# Mutating a minibinder against a GFA family protein

The target is a GFA family protein from Hyphomonadaceae, possibly a single domain of it.

Target sequence: MKTFTGGCQCGAVRYEVDGPLHFSAICHCPSCRKSAGAPMVGWVMFEQARLRCDRKGVTGFASSDGVMRSFCATCGTSLFFEADYLPGLVDITAESLDAPYPEVLPQAQIWTAHETESVKALAGMARFEALPPQS

Starting binder sequence: NRRERILKRADKLFDKAIKEVREEGELKGASPEEIKKARRLFLSIFERQLDIYEEDEDLDEDEVLEKAARRSFIIFFAAVGLNAGFNLDFLFQ

This is the structural model for those sequences.
């Protein structure tokens, strides 16, 4: 089984999680958007028992009954979603993973009824690339 | 062939579950196209669960199907916003 690694922006929280991955998706729901401050959030689902994380630097918010959203207490990076209706499973924010892992490519977009107008308009927006580094 | 047989059985379980969900008043107005998309999502989730449970040498084909399907429905219902408390026991008798 493959081990995935990740953590928060500041480095105070690190985690390892052993596969297999159960589900991967991009969520557009308002709760995910508000929680991460983002127009949509990538999630990768694993067995909770396979997640190894020293939770000392982790804090959380009970966003509804039986739901916990966890984030770094120092830098605020959104990390975990756990719910009673998903027993034994944990969702991990895709962007808190260390590397691009090809295995985490989303299988679906979910809650697209709440897709923002900004996201719907992405294909028509002007795109600007950064200058390449000098070699 | 065994994997194909299990996938066909899972597809039938999806039909039974959707029929029950509709009889309970959910998915009102869902189009045939929306049901097709939901089926594809469920089956993609199921294939991942099948990969997991097929590795357990102690499980026979019926046990693999049931464990994979139960986990898959939990994930699927959460993903599409349906009642997560839906009882699945009728699917396996």
């Amino acid at each position: 089984m493959k081990t995935f690694t990740g953590g928060c922006q500041c480095g105070a929280v690190r985690y390892e999680v052993d596969g297999p991955l159960h589900f991967s998706a991009i969520c557009h729901c308002p709760s995910c958007r508000k929680s991460a401050g983002a127009p949509m959030v990538g999630w990768v689902m694993f067995e909770q028992a396979r997640l190894r994380c020293d939770r000392k630097g982790v804090t959380g918010f009970a966003s509804s009954d039986g739901v916990m959203r966890s984030f770094c207490a120092t830098c605020g990076t959104s990390l975990f979603f756990e719910a009673d209706y998903l027993p034994g499973l944990v969702d991990i924010t895709a962007e808190s993973l260390d590397a691009p892992y090809p295995e985490v490519l989303p299988q679906a977009q979910i809650w697209t009824a709440h897709e923002t107008e900004s996201v719907k308009a992405l294909a028509g927006m002007a795109r600007f690339e950064a200058l390449p580094p000098q070699s | 062939n065994r994997r194909e047989r299990i996938l066909k059985r899972a597809d039938k379980l999806f039909d039974k579950a959707i029929k029950e969900v509709r009889e309970e008043g959910e998915l009102k107005g869902a189009s045939p196209e929306e049901i097709k998309k939901a089926r594809r999502l469920f089956l993609s989730i199921f294939e991942r669960q099948l990969d997991i449970y097929e590795e357990d040498e102690d499980l026979d084909e019926d046990e693999v199907l049931e464990k994979a399907a139960r986990r898959s429905f939990i994930i699927f219902f959460a993903a599409v916003g349906l009642n997560a408390g839906f009882n699945l026991d009728f699917l396996f008798q």

The target site consists mostly of strands, which supply His22, Phe23, Met45, Leu89 and Ile110, and loops, which supply Pro20, Leu21, Tyr85, Leu86, Gln107 and Trp111. The 93-residue binder meets it mainly through helices 2 and 3.

All structures and binding outcomes here are computer predictions, not measurements. Each mutant is built on and compared with the working design, the best binder so far.

## Glutamine 49 to tyrosine and alanine 84 to tyrosine

Is binding to the target diminished in this double mutant?

Prediction: Yes, diminished. Gln49, on helix 2, hydrogen-bonds to the backbone and side chain of target His22, whereas tyrosine only rests against that residue. In a binder loop, Tyr84 loses the contact alanine makes with target Tyr85. Either loss could be responsible.

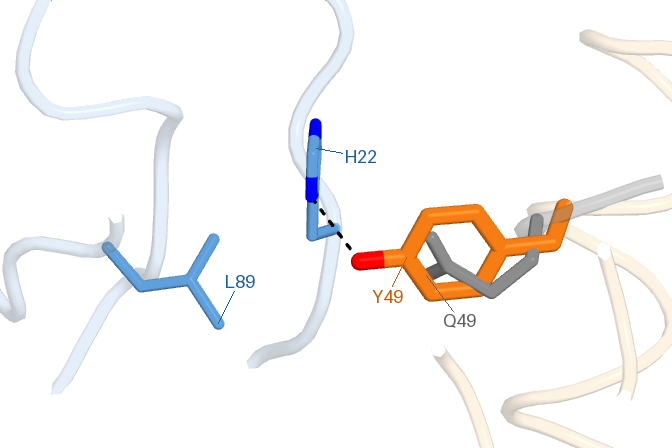
Glutamine 49 to tyrosine, with the old side chain gray, the new one orange, and target His22 and Leu89 blue. Throughout, dashed lines are the polar contacts of just the one model drawn; the description keeps to bonds found in a majority of the models.

## Isoleucine 52 to valine, glutamate 55 to isoleucine, arginine 71 to leucine and glycine 81 to asparagine

Statement: these mutations would impair recognition of the target. True?

Prediction: True, recognition would be impaired. The shorter Val52 keeps target Pro20 but exchanges His22 for Met1. Leu71, on helix 3, gives up a salt bridge to target Glu47 and meets His22. Asn81 leans on target Trp111, while position 55 makes no lasting contact. Elsewhere, the binder gains contact with target Ala108 but loses contacts with Ile110 and Tyr85. No single mutation can be blamed.

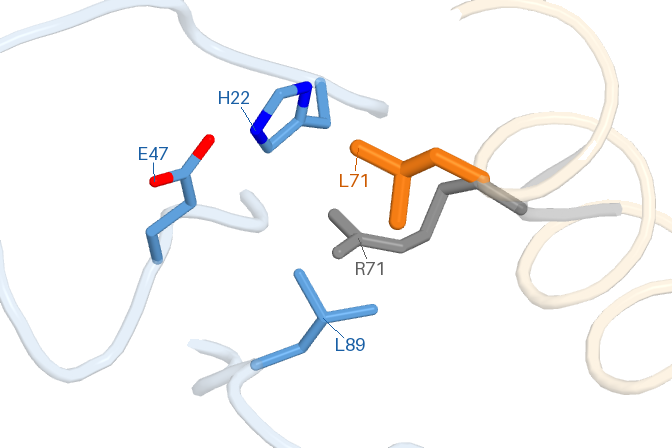
Arginine 71 to leucine, with target His22, Glu47 and Leu89.

## Isoleucine 52 to leucine and arginine 71 to serine

Should this mutant be considered a downgrade from the working design?

Prediction: Yes, a severe downgrade. In the working design, Ile52 lies against target Pro20 and His22, and Arg71 reaches target Glu47 and Leu89. The mutant cannot be placed reliably on the target, so there are no new contacts to explain the drop.

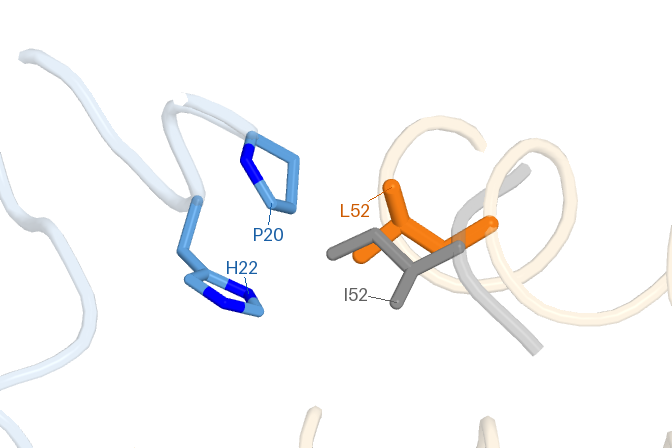
Isoleucine 52 to leucine, with target Pro20 and His22.

## Glutamate 24 to lysine and glutamate 47 to serine

True or false: these mutations would boost the binder's affinity.

Prediction: False; computed affinity stays level. These binder positions, on helices 1 and 2, have no lasting target contact before or after, which probably explains why their charges matter little. The starting binder remains the working design.

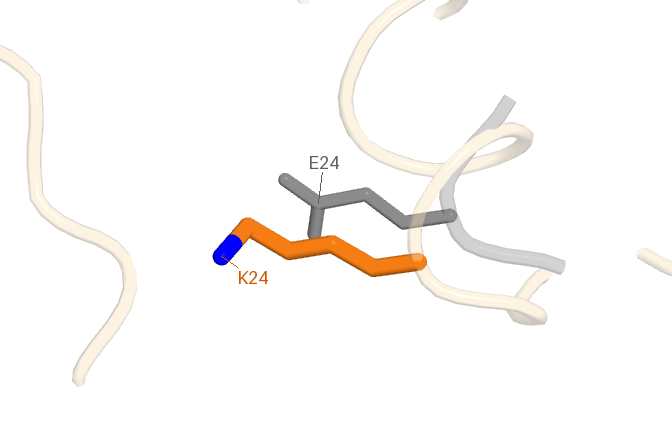
Glutamate 24 to lysine, with no target residue near enough to draw.

## Arginine 48 to histidine

Is arginine 48 to histidine expected to be affinity-enhancing or affinity-reducing?

Prediction: Expected to be strongly reducing. Arg48 extends from helix 2 across target Leu21, His22 and Gln107, hydrogen-bonding to the last. With histidine, no dependable bound arrangement emerges. Its short, rigid ring may be unable to follow the path of a flexible polar side chain.

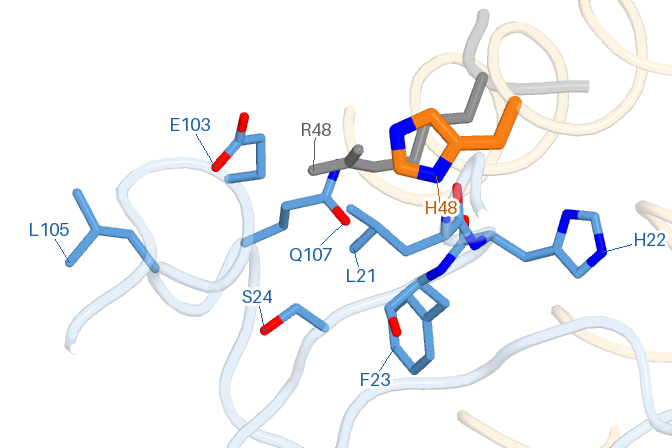
Arginine 48 to histidine, with target Leu21, His22, Phe23 and Gln107 among the residues drawn.

## Arginine 71 to glutamate

Is binding diminished in the arginine 71 to glutamate mutant?

Prediction: Yes, greatly diminished. Glu71 keeps contact with target Leu89 and hydrogen-bonds to His22, but the salt bridge to target Glu47 disappears. Some contacts form elsewhere, while binder Leu41 loses target Phe23 and binder Ser44 loses its hydrogen bond to target Gln107. A negative charge is plausibly unwelcome near the target's acidic Glu47 and nonpolar Leu89.

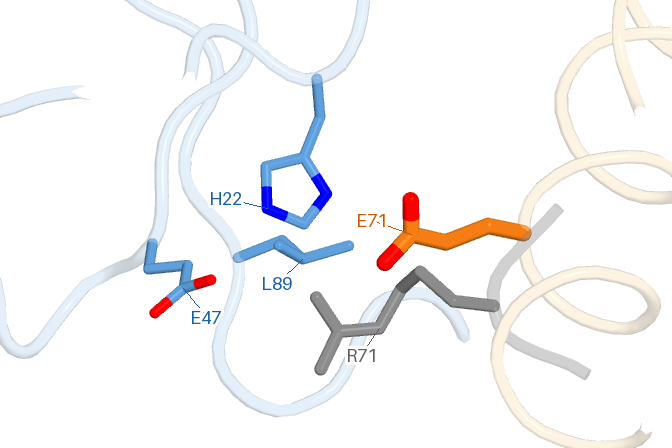
Arginine 71 to glutamate, with target His22, Glu47 and Leu89.

## Leucine 41 to valine

Statement: leucine 41 to valine would impair recognition of the target. True?

Prediction: True, recognition would suffer. Either side chain reaches target Phe23 from helix 2. With valine, binder Ile75 gains target His22, but Ile52 loses it and Gln49 no longer bonds to its backbone. Binder Ala79 also parts from target Ile110. The shorter side chain may change how the helices sit.

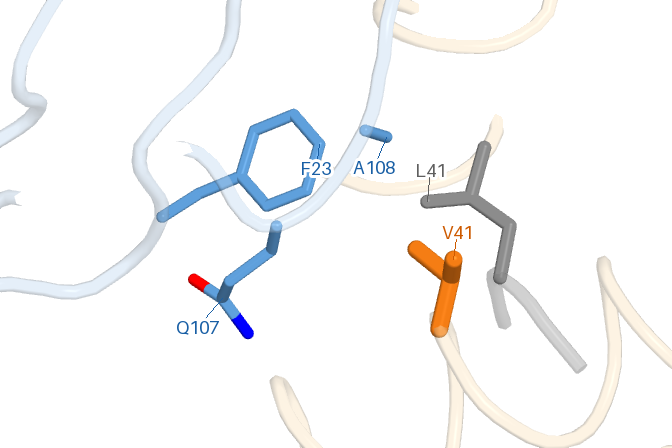
Leucine 41 to valine, with target Phe23, Gln107 and Ala108.

## Glutamine 49 to asparagine and asparagine 83 to histidine

Does this pair amount to a downgrade from the working design?

Prediction: No, an upgrade. Asn49 preserves the hydrogen bonding to target His22 with a shorter side chain, while loop position 83 has no stable contact in either form. Binder Ser44 adds a backbone hydrogen bond to target Gln107, Arg71 meets target His22, and Ile74 meets target Pro87. The shorter amide may draw the surfaces closer, although neither mutation is tested alone. Both are carried forward.

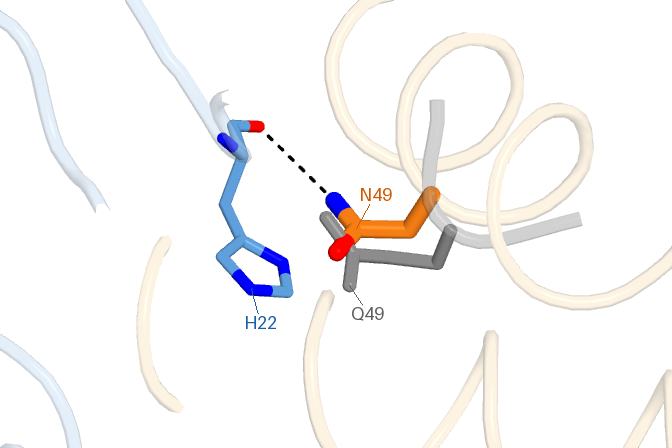
Glutamine 49 to asparagine, with target His22.

## Serine 44 to isoleucine

True or false: serine 44 to isoleucine would boost affinity for the target.

Prediction: True, modelled affinity goes up. On helix 2, Ile44 replaces serine's hydrogen bonds to target Gln107 with packing against the same residue. Binder Leu41 gains target Ile110, while Arg71 loses its salt bridge to target Glu47. Added nonpolar contact appears to outweigh the lost polar interactions. Ile44 joins the working design.

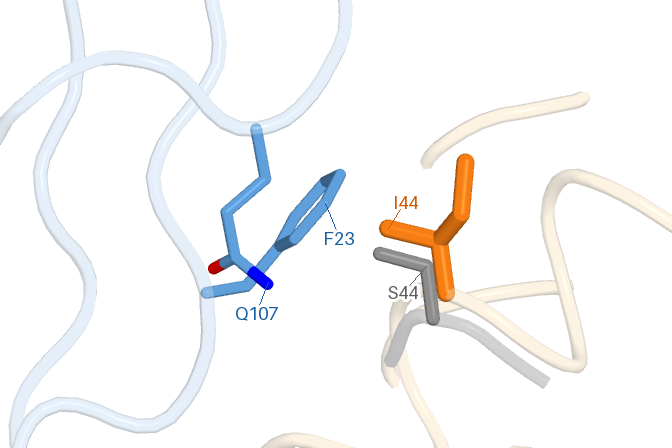
Serine 44 to isoleucine, with target Phe23 and Gln107.

## Lysine 36 to glutamate and valine 80 to isoleucine

Is this pair expected to enhance or reduce affinity?

Prediction: Expected to do neither. Position 36, on helix 2, stays out of steady contact with either charge. Position 80, on helix 3, only grazes target Trp111 even with the larger side chain. Neither mutation is kept.

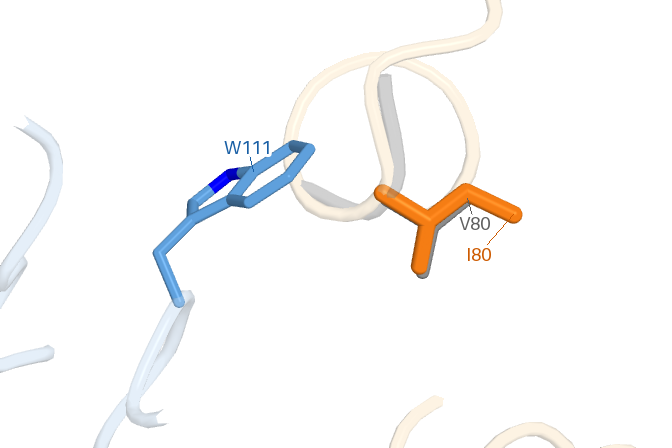
Valine 80 to isoleucine, with target Trp111.

## Glycine 85 to asparagine

Is binding diminished in the glycine 85 to asparagine mutant?

Prediction: No, it is undiminished. The binder's loop glycine has no persistent contact, and asparagine merely brushes target Asp84 and Tyr85, apparently too lightly to matter. With binding predicted to be about equal, glycine stays.

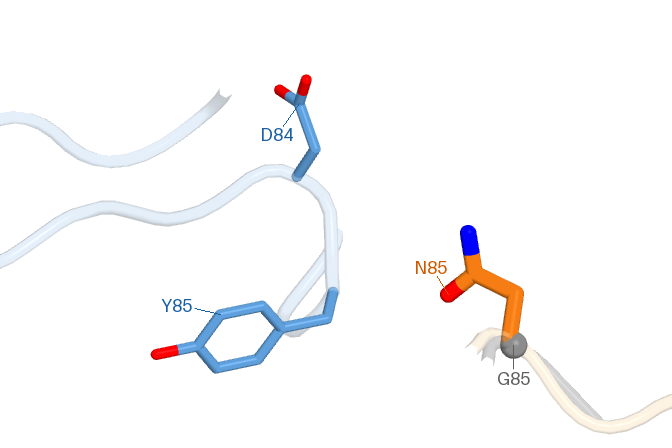
Binder glycine 85 to asparagine, with target Asp84 and Tyr85.

## Alanine 10 to glycine

Statement: alanine 10 to glycine would impair recognition of the target. True?

Prediction: Not true; recognition stays steady. Neither residue engages the target from helix 1. Glycine generally destabilizes helices, but no cost appears in predicted binding. The working design keeps alanine.

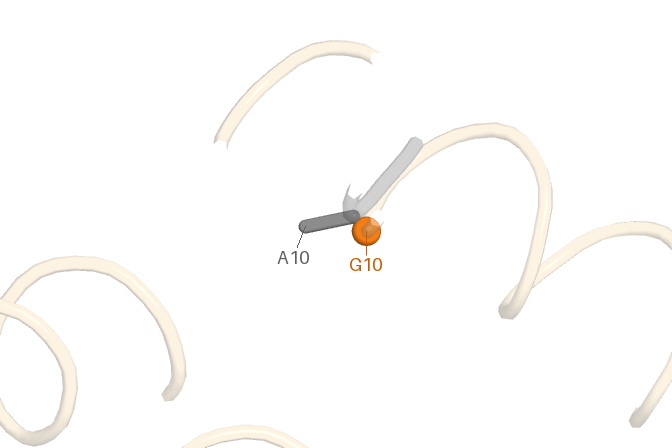
Alanine 10 to glycine, with no target residue close enough to show.

## Lysine 67 to leucine

Should lysine 67 to leucine be considered a downgrade?

Prediction: No, essentially a lateral move. This helix 3 position makes no sustained target contact with either side chain, so the added hydrophobic surface presumably finds no partner. Lysine is retained.

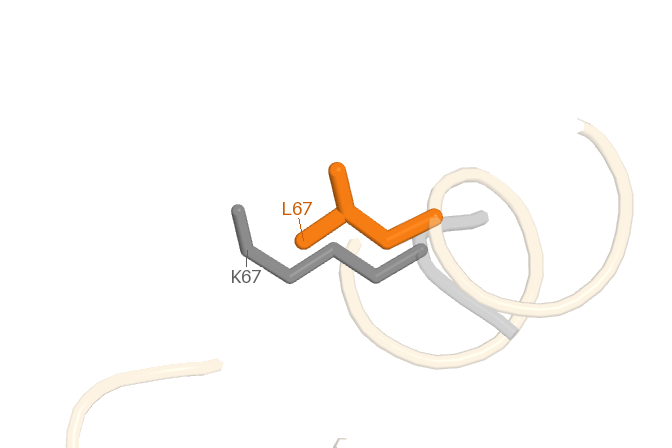
Lysine 67 to leucine, with no target residue within drawing range.

## Arginine 48 to glutamine

True or false: arginine 48 to glutamine would boost affinity.

Prediction: False; computed affinity stays level. Like arginine, Gln48 lies against target Leu21 and His22 and hydrogen-bonds to Gln107. It also packs against Gln107 and bonds to the Leu21 backbone. Together with the histidine result, this suggests that flexible reach and hydrogen bonding matter more here than positive charge. Arg48 stays.

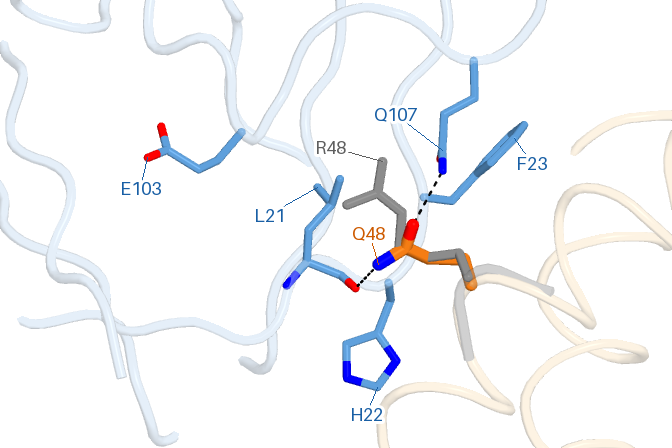
Arginine 48 to glutamine, with target Leu21, His22, Phe23, Glu103 and Gln107.

## Arginine 71 to isoleucine, serine 72 to alanine, valine 80 to isoleucine and alanine 84 to lysine

Is this combination expected to be affinity-enhancing or affinity-reducing?

Prediction: Expected to be enhancing. Ile71 contacts target His22 and Leu89, as does the arginine it replaces, which by now has no salt bridge. Positions 72 and 84 lack steady contact before and after, position 80 still skims target Trp111, and binder Arg48 loses target Leu21.

These contacts do not explain the gain. Isoleucine may suit the target's nonpolar Leu89, and alanine may stabilize helix 3, but no mutation is isolated. All four are carried forward.

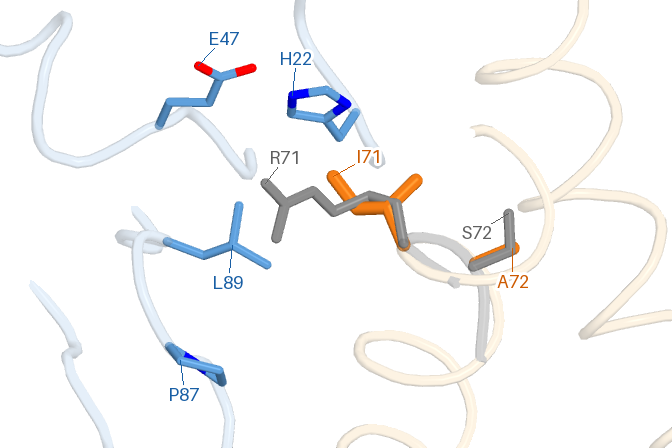
Arginine 71 to isoleucine and serine 72 to alanine, with target His22, Glu47, Pro87 and Leu89.

## Isoleucine 44 to threonine, alanine 78 to serine, glycine 81 to alanine and histidine 83 to glutamine

Is binding to the target diminished in this mutant?

Prediction: Yes, sharply diminished. Like their predecessors, Thr44 meets target Gln107, Ser78 meets target Tyr85 and Leu86, and Gln83 meets target Tyr85. Ala81 touches target Trp111 more firmly than glycine does, while binder Ile75 loses target Leu89. Such modest shifts hardly account for the drop. Burying hydroxyl groups at 44 and 78 could be costly, but the effects cannot be separated. None of these mutations is kept.

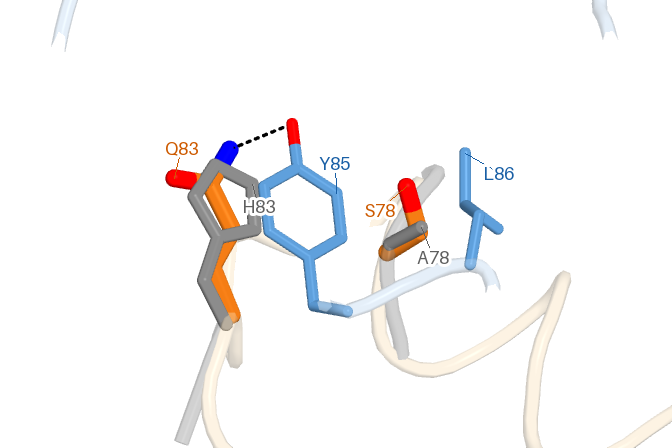
Alanine 78 to serine and histidine 83 to glutamine, with target Tyr85 and Leu86.

## The resulting design

The best design combines serine 44 to isoleucine, glutamine 49 to asparagine, arginine 71 to isoleucine, serine 72 to alanine, valine 80 to isoleucine, asparagine 83 to histidine and alanine 84 to lysine. It is predicted to bind far better than the start, and its interface is modelled with confidence.

Final binder sequence: NRRERILKRADKLFDKAIKEVREEGELKGASPEEIKKARRLFLIIFERNLDIYEEDEDLDEDEVLEKAARIAFIIFFAAIGLHKGFNLDFLFQ

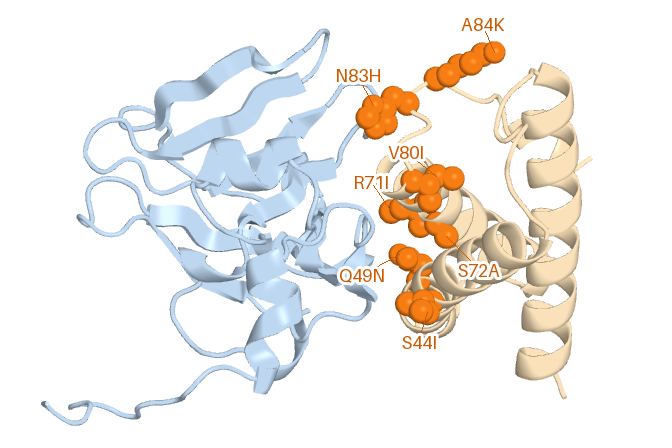
The final complex, with the target pale blue, the binder pale orange, and side chains that differ from the start as orange spheres.

## What this target wants from a binder

The predictions favor a largely nonpolar binder face. On helix 2, Leu41 and Ile45 cover target Phe23, Ile44 rests on target Gln107, and Ile52 meets target Pro20 and His22. On helix 3, Ile71 and Ile75 share target His22 and Leu89, Ile74 and Ala78 cover target Leu86, and Ala79 meets target Ile110 and Trp111. In the following loop, His83 touches target Tyr85. Positions 45, 74, 75 and 79 are never varied, so their roles rest on modelled contacts alone.

The predictions also favor polar anchors: a flexible arginine or glutamine at 48 to hydrogen-bond with target Gln107, and an amide at 49, asparagine in the best design, to bond with target His22.

They disfavor valine at 41, histidine at 48 and glutamate at 71. Tyrosine at 49, replacements for Ile52, and the hydroxyl-bearing Thr44, Ser71 and Ser78 also deserve caution, though they are tested only in combinations. The mutations tried at binder positions 10, 24, 36, 47, 67 and 85, away from the interface or at its edge, leave predicted binding about the same.